Our starting design is a nanobody directed at the bacillithiol system protein YtxJ from Carboxydocella. Every structure here, and every gain, loss or tie, is a computed estimate rather than a measurement.

Target sequence: MGKFIDVMQVEELEEILRQGGKKLFFKHSATCPISARAHQEVEQWLAERGPEQVVYRIVVQAARPVSNRLAEVSGVAHASPQVLWLDGTSPLWHTSHGQITRANLQAHIN

Starting nanobody: EVQLVESGGGQVETGGSLRLSCQASGSFEEPNKMAWFRQRPGKEREFVATIISLDNLITYGSSVKGRFTISRDNAKSTVYLQMNSLKPEDTAVYYCYAQVSMASSWGQGTQVTVSS

The two are predicted to dock like this:
């Protein structure tokens, strides 16, 4: 099954982005029911993926500078919950709120 | 659930060195991420160093870069923090952090006191 890696510092985000390649980010709001539902969808999807699948999770209340920096470098306006599928800093796909579903992740993330 | 036990804290003079250890137990999976944070007196908990296991990606806080070194034991789910050239402002409770699969845990902390 796949895994979360929490991104808690801007320095961590910048090192992750500097590696290049395709990476999946999930902005999560710990106090929001819509975000809790989205989180369950991401978990269900990760349970079906191989162990190399990573979702870089940003808990917005605990890591607001990281959330802000990601919006800045990607050019994708902030939303919470939000998923961003990036190649380097270039967005390949993103969605938010109720559109964060297991089915949409399966359809867009290879 | 992952349990974290820090050790190696203590008292040392300015310019001295200490090595902290943090052992993760209660999981058969390697941690995705291990890190050190610290809380200085009267301050919020702050980032010190991290290792993300996927690519052995290491990041340091600016106040410790060049003086502290994070490392891990490949076989033991253990992370170390080698602290050199210690200063009084490094006095803090040092906390281990680990993330395994989808869960995260904090250690109880170990005190480091650097005297002048």
């Amino acid at each position: 099954m796949g895994k979360f890696i929490d991104v808690m510092q801007v320095e961590e985000l910048e090192e992750i982005l500097r590696q290049g390649g395709k990476k999946l980010f999930f902005k999560h709001s710990a106090t929001c029911p819509i975000s809790a539902r989205a989180h369950q969808e991401v978990e269900q999807w990760l349970a079906e993926r191989g162990p190399e699948q990573v979702v870089y999770r940003i808990v917005v209340q605990a890591a607001r500078p990281v959330s802000n920096r990601l919006a800045e470098v990607s050019g994708v306006a902030h939303a919470s919950p939000q998923v961003l599928w990036l190649d380097g800093t270039s967005p390949l796909w993103h969605t938010s709120h109720g559109q964060i579903t297991r089915a949409n992740l399966q359809a867009h993330i290879n | 659930e992952v349990q974290l036990v820090e050790s190696g804290g203590g008292q040392v003079e300015t310019g001295g060195s200490l090595r902290l250890s943090c052992q993760a137990s209660g999981s058969f999976e390697e941690p995705n991420k291990m890190a050190w944070f610290r809380q200085r007196p009267g301050k919020e908990r702050e980032f010190v160093a991290t290792i993300i296991s996927l690519d052995n990606l290491i990041t340091y806080g600016s106040s410790v870069k060049g003086r502290f070194t994070i490392s891990r034991d490949n076989a033991k789910s253990t992370v170390y923090l080698q602290m050199n050239s210690l200063k009084p402002e490094d006095t803090a409770v040092y906390y281990c952090y680990a993330q395994v699969s989808m869960a995260s845990s904090w250690g109880q902390g170990t005190q480091v006191t650097v005297s002048s």

We number each chain sequentially, without an antibody numbering scheme. The nanobody's CDR3 lies along the target's strand from Phe4 to Asp6, hydrogen-bonding through Gln99 and Ser101. From CDR1, Lys33 reaches the backbone of target Asp6 and forms a salt bridge with target Glu12. CDR2 covers the target helix from Glu11 to Gln19, while framework residues Phe37 and Phe47 rest on the target's loop at Met8 and Gln9.

## Candidate 1: Leu57Phe

We begin with Leu57Phe in CDR2, where leucine packs against target Glu15 and Ile16. Predicted binding is essentially unchanged, and the starting design remains the current lead. The ring adds contact with target Gln19, but binder Asp55 loses its hydrogen bond there, so the effects may cancel.

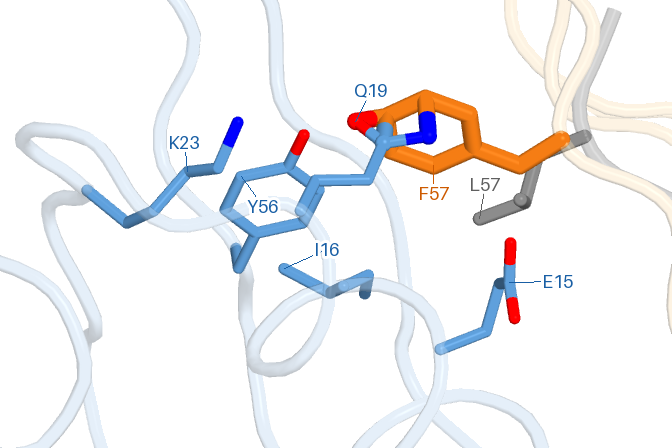
Leu57Phe beside target Glu15, Ile16 and Gln19, with the old side chain gray, the new one orange and target residues blue. Dashes in these pictures mark polar contacts in a single prediction; the text goes by what most predictions agree on, which may be fewer bonds.

## Candidate 2: Gln99Met

Gln99Met replaces a CDR3 glutamine that packs on target Ile5 and Asp6 and hydrogen-bonds to the latter's backbone and side chain. This candidate is far less likely to bind, by the model, and no reliable pose emerges. Methionine has similar reach but lacks the amide those bonds probably require.

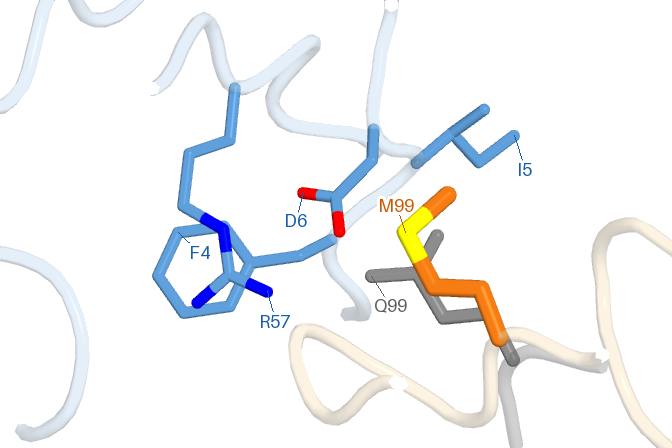
Gln99Met laid onto the earlier pose, near target Phe4, Ile5 and Asp6.

## Candidate 3: Ser101Arg + Met102Arg

Binder Ser101 shares a backbone hydrogen bond with target Phe4, and Met102 contacts target Met1, Phe4, Glu43 and Leu46. With both changed to arginine, predicted binding is weaker. Arg102 forms a salt bridge with target Glu43, but the backbone bond and hydrophobic packing disappear, plausibly a poor trade.

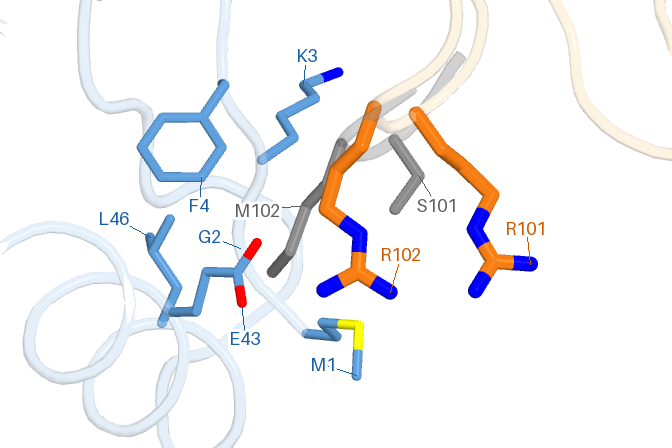
Ser101Arg + Met102Arg with target Met1, Phe4, Glu43 and Leu46.

## Candidate 4: Asp55Asn

Asp55Asn alters the CDR2 residue that hydrogen-bonds to target Gln19. Predicted binding is stronger, and this becomes the current lead. Asparagine keeps the bond and binder Thr59 gains target Glu15, although CDR3 loses contacts, including Ser101's backbone bond. Removing a negative charge beside an acidic helix may explain the gain.

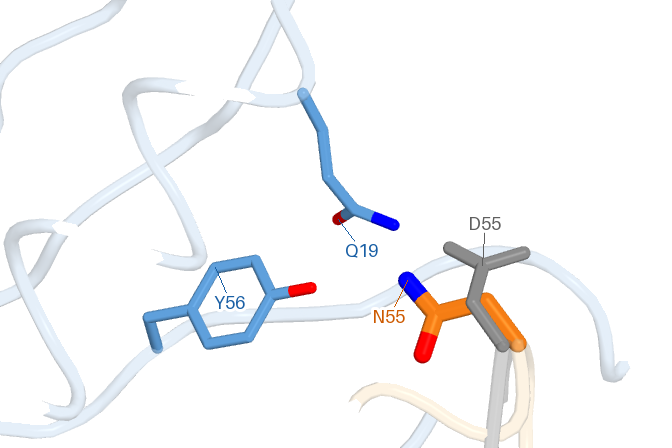
Asp55Asn near target Gln19 and Tyr56.

## Candidate 5: Leu57Ile

Binder Leu57 now rests on target Glu15, Ile16 and Gln19, and we try its isomer. By the model, Leu57Ile is about as likely to bind, so leucine stays. Isoleucine covers the same residues, suggesting that either branching pattern fits.

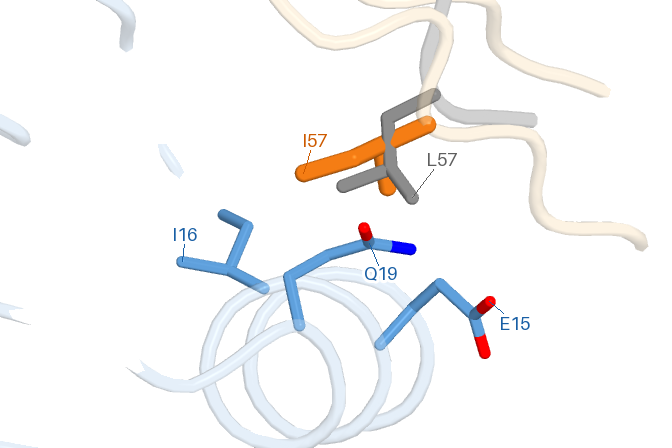
Leu57Ile against target Glu15, Ile16 and Gln19.

## Candidate 6: Leu57Asp

Leu57Asp brings a carboxylate to that same helical patch. Predicted binding is much weaker. Aspartate hydrogen-bonds to target Gln19, but gives up the packing and sits close to target Glu15, where like charges probably repel.

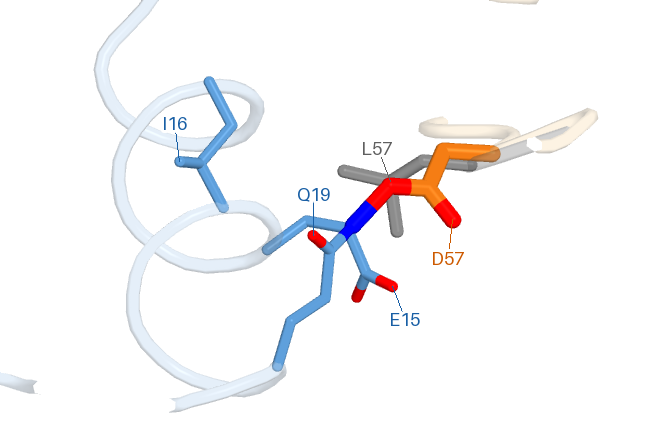
Leu57Asp beside target Glu15, Ile16 and Gln19.

## Candidate 7: Asn55Ser + Ser101Phe

These substitutions replace binder Asn55, bonded to target Gln19, and Ser101, which now only grazes target Phe4. The pair is less likely to bind, by the model. Phe101 finds target Met1, while Ser55 appears too short to keep the hydrogen bond. We cannot separate their effects.

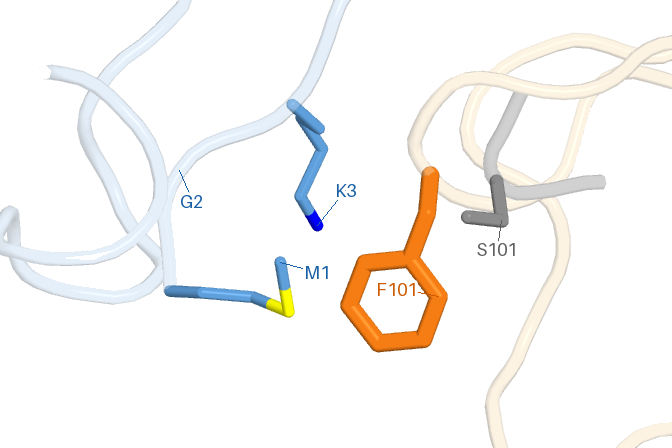
Ser101Phe near target Met1, Gly2 and Lys3.

## Candidate 8: Asn32Leu

In CDR1, Asn32 packs on target Lys3 and hydrogen-bonds to the backbone of target Phe4. Asn32Leu is more likely to bind, by the model, and takes over as the current lead. Leucine still meets the lysine, perhaps suiting its hydrocarbon stem, and binder Gln99 picks up the Phe4 backbone. Binder Phe47 also gains target Glu11, though Asn55's hydrogen bond drops out.

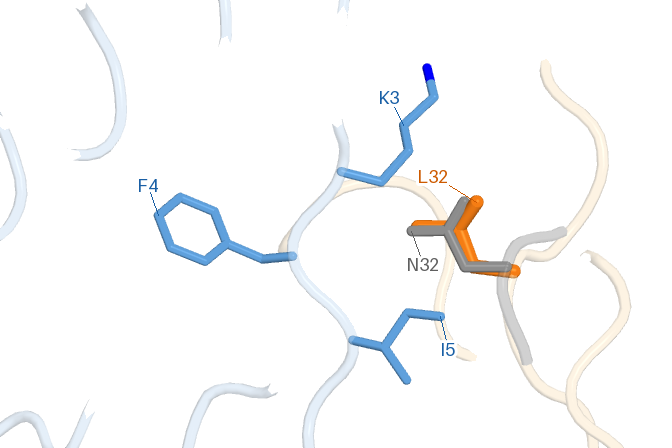
Asn32Leu beside target Lys3, Phe4 and Ile5.

## Candidate 9: Leu54Ile + Ile58Lys

Both of these CDR2 residues make only glancing contact: Leu54 with target Pro51, Glu52 and Val54, and Ile58 with target Glu15. Changing them together gives stronger predicted binding, and we carry both forward. Binder Ile54 packs on target Glu52 and Val54, and Asn55 regains its bond. Lys58 still only brushes target Glu15, though its charge may suit the acidic surroundings. Either substitution could be responsible.

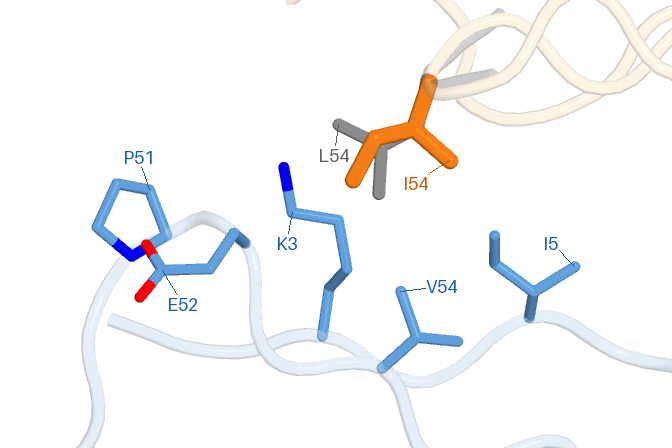
Leu54Ile near target Pro51, Glu52 and Val54.

## Candidate 10: Leu57Phe

We revisit Leu57Phe in the current lead, whose leucine contacts target Glu15, Ile16 and Gln19. This time predicted binding is much weaker. Both position 57 and binder Thr59 lose target Glu15, and Asn55 loses its bond. The intervening substitutions may have left less room for a ring: a tie in one background need not hold in another.

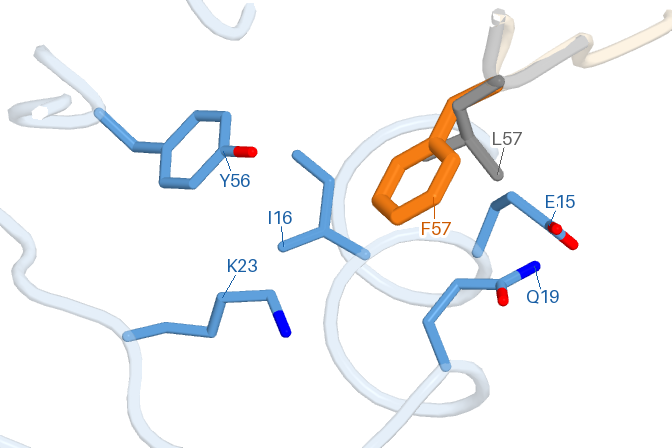
Leu57Phe with target Glu15, Ile16, Gln19 and Tyr56.

## Candidate 11: Tyr97Asp

Tyr97Asp removes a CDR3 ring that lies against target Met8. Predicted binding holds about level, and we keep tyrosine. Aspartate makes no consistent target contact, so this packing seems dispensable.

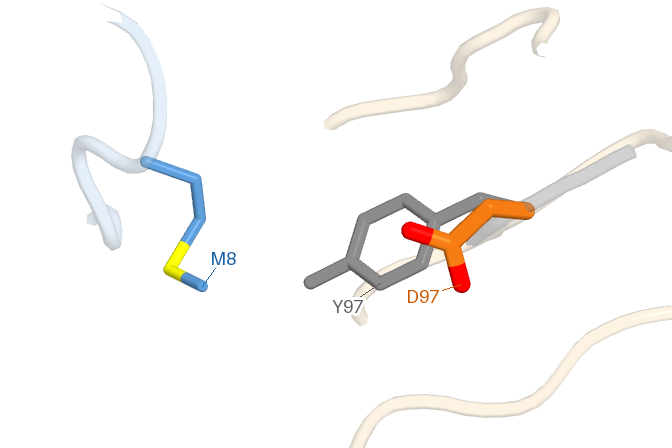
Tyr97Asp near target Met8.

## Candidate 12: Asn55Tyr

Asn55Tyr swaps the binder's hydrogen-bond partner for target Gln19 for an aromatic residue. By the model, it is less likely to bind. Tyrosine merely skims target Gln19, Val54 and Tyr56, and binder Ile54 loses its packing, suggesting that the bulk disturbs the loop.

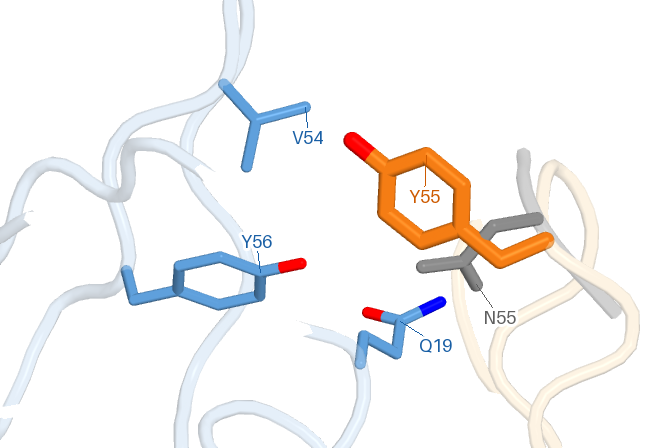
Asn55Tyr beside target Gln19, Val54 and Tyr56.

## Candidate 13: Gln99Leu

Binder Gln99 now hydrogen-bonds to the backbones of target Phe4 and Asp6. With Gln99Leu, predicted binding is far weaker, and the complex has no dependable pose. As with methionine, a nonpolar side chain probably leaves the strand's polar groups unsatisfied.

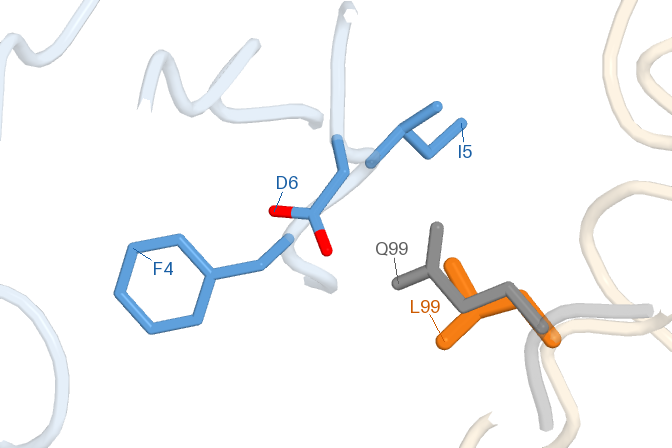
Gln99Leu near target Phe4, Ile5 and Asp6.

## Candidate 14: Leu57Lys

Leu57Lys puts a positive charge where leucine covers target Glu15, Ile16 and Gln19. The candidate is much less likely to bind, by the model, and cannot be placed with confidence. Since both charges fare badly, nonpolar packing on target Ile16 likely matters more than pairing with Glu15.

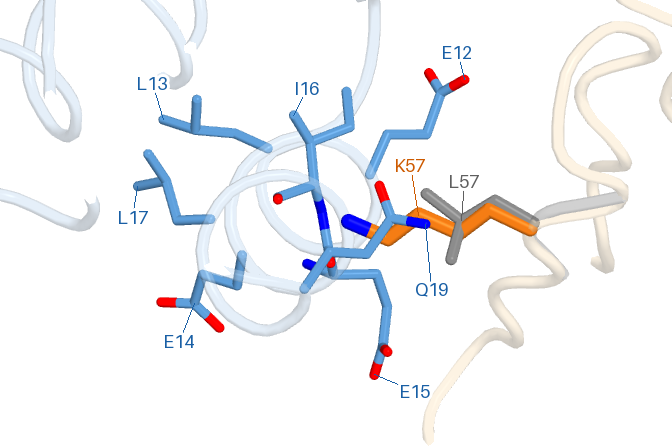
Leu57Lys laid onto the earlier pose, beside target Glu15, Ile16 and Gln19.

## Candidate 15: Ser101Arg + Ala103Gly

In CDR3, Ser101 lightly touches target Phe4, and Ala103 has no regular target contact. Predicted binding for this pair is weaker. Arg101 only grazes target Met1, Gly103 stays clear of the target, and binder Met102 loses target Phe4. Arginine's bulk or glycine's flexibility could be unsettling the loop.

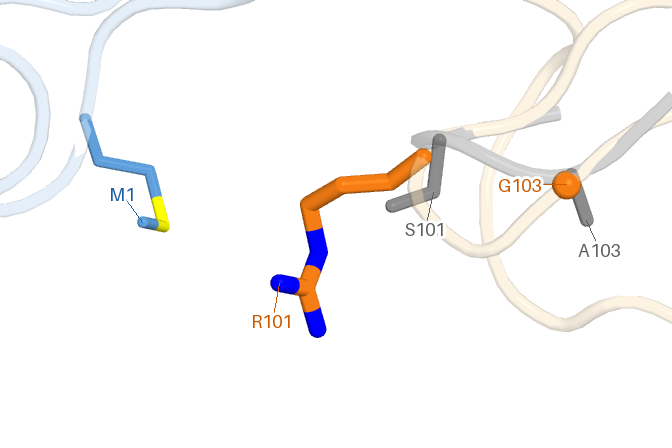
Ser101Arg + Ala103Gly near target Met1.

## Candidate 16: Leu32Glu + Ile54Phe

Here we replace binder Leu32, on target Lys3, and binder Ile54, on target Glu52 and Val54. The result is a tie in predicted binding, so the current lead stands. Glu32 still packs on the lysine, while Phe54 contacts target Ile5 and Val54. Both sites may be tolerant, or opposing effects may cancel.

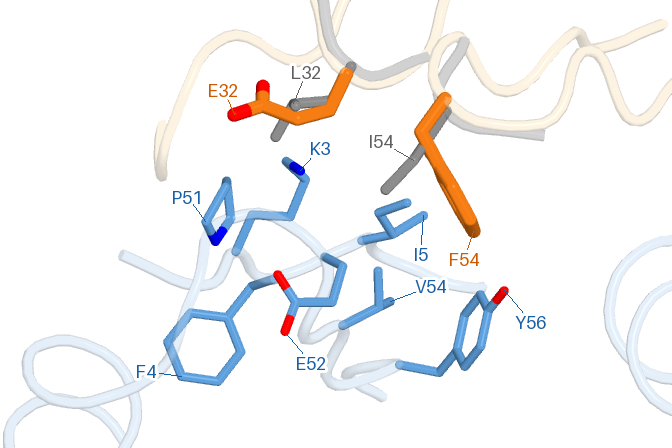
Leu32Glu + Ile54Phe with target Lys3, Ile5, Glu52 and Val54.

## Candidate 17: Lys33Arg + Met102Trp

Binder Lys33 links target Glu12 and the Asp6 backbone, while binder Met102 rests on target Phe4. Enlarging both makes the design far less likely to bind, by the model. Trp102 extends to target His39 and Glu43. Arg33 keeps the salt bridge and meets target Met8 but loses the backbone bond. That loss may be costly, though tryptophan could share the blame.

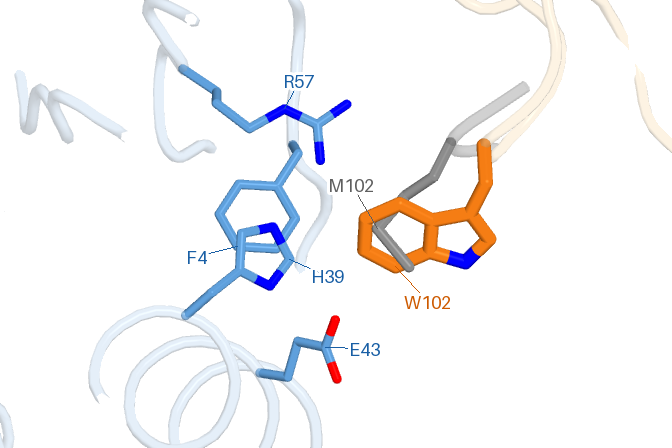
Met102Trp beside target Phe4, His39 and Glu43.

## Candidate 18: Lys33Asn + Ile54Thr

This pair shortens binder Lys33, with its salt bridge and backbone bond, and makes binder Ile54, packed on target Glu52 and Val54, more polar. Predicted binding is much weaker. The nanobody adopts a different pose, with Asn33 bonding to the backbone of target Thr31 and Thr54 grazing target Pro33. Losing the lysine anchor is a plausible cause, but neither substitution is tested alone.

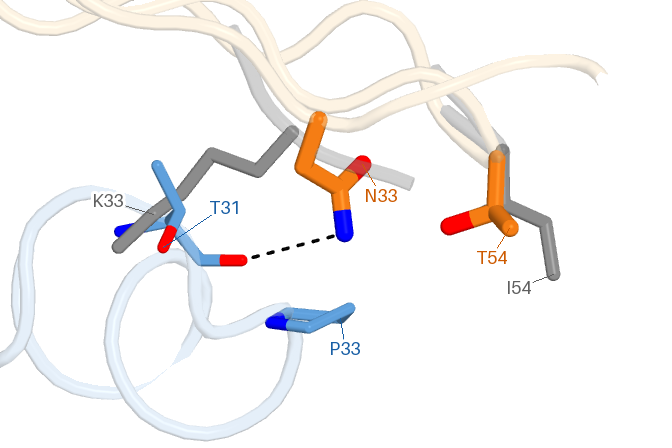
Lys33Asn + Ile54Thr near target Thr31 and Pro33, with the earlier binder superimposed.

## What the target favors

The best design overall is candidate 9, carrying Asn32Leu + Leu54Ile + Asp55Asn + Ile58Lys. Its interface is confidently modelled, and its predicted binding is much stronger than at the start.

Final nanobody: EVQLVESGGGQVETGGSLRLSCQASGSFEEPLKMAWFRQRPGKEREFVATIISINNLKTYGSSVKGRFTISRDNAKSTVYLQMNSLKPEDTAVYYCYAQVSMASSWGQGTQVTVSS

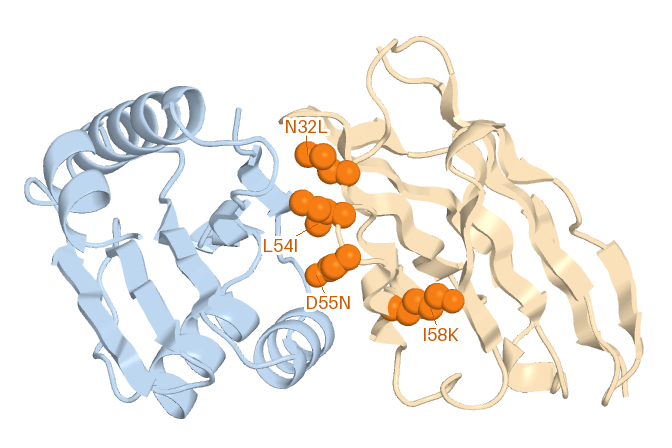
The final complex, with the target pale blue, the binder pale orange and side chains that differ from the start as orange spheres.

The predictions favor polar anchors on the target's Phe4 to Asp6 strand: glutamine at binder position 99 and, on evidence from paired substitutions, lysine at 33, which also reaches target Glu12. On the helix, they favor leucine or isoleucine at binder position 57 over target Ile16, and a neutral asparagine at 55 facing target Gln19. Leucine at binder position 32 suits target Lys3, and isoleucine at 54 with lysine at 58 is favored as a pair. Binder Tyr97 appears replaceable.

The predictions argue against nonpolar replacements for binder Gln99, either charge at 57, a ring there in the final background, and tyrosine at 55. Larger residues at binder positions 101 and 102 also accompany weaker predicted binding, though always alongside another substitution.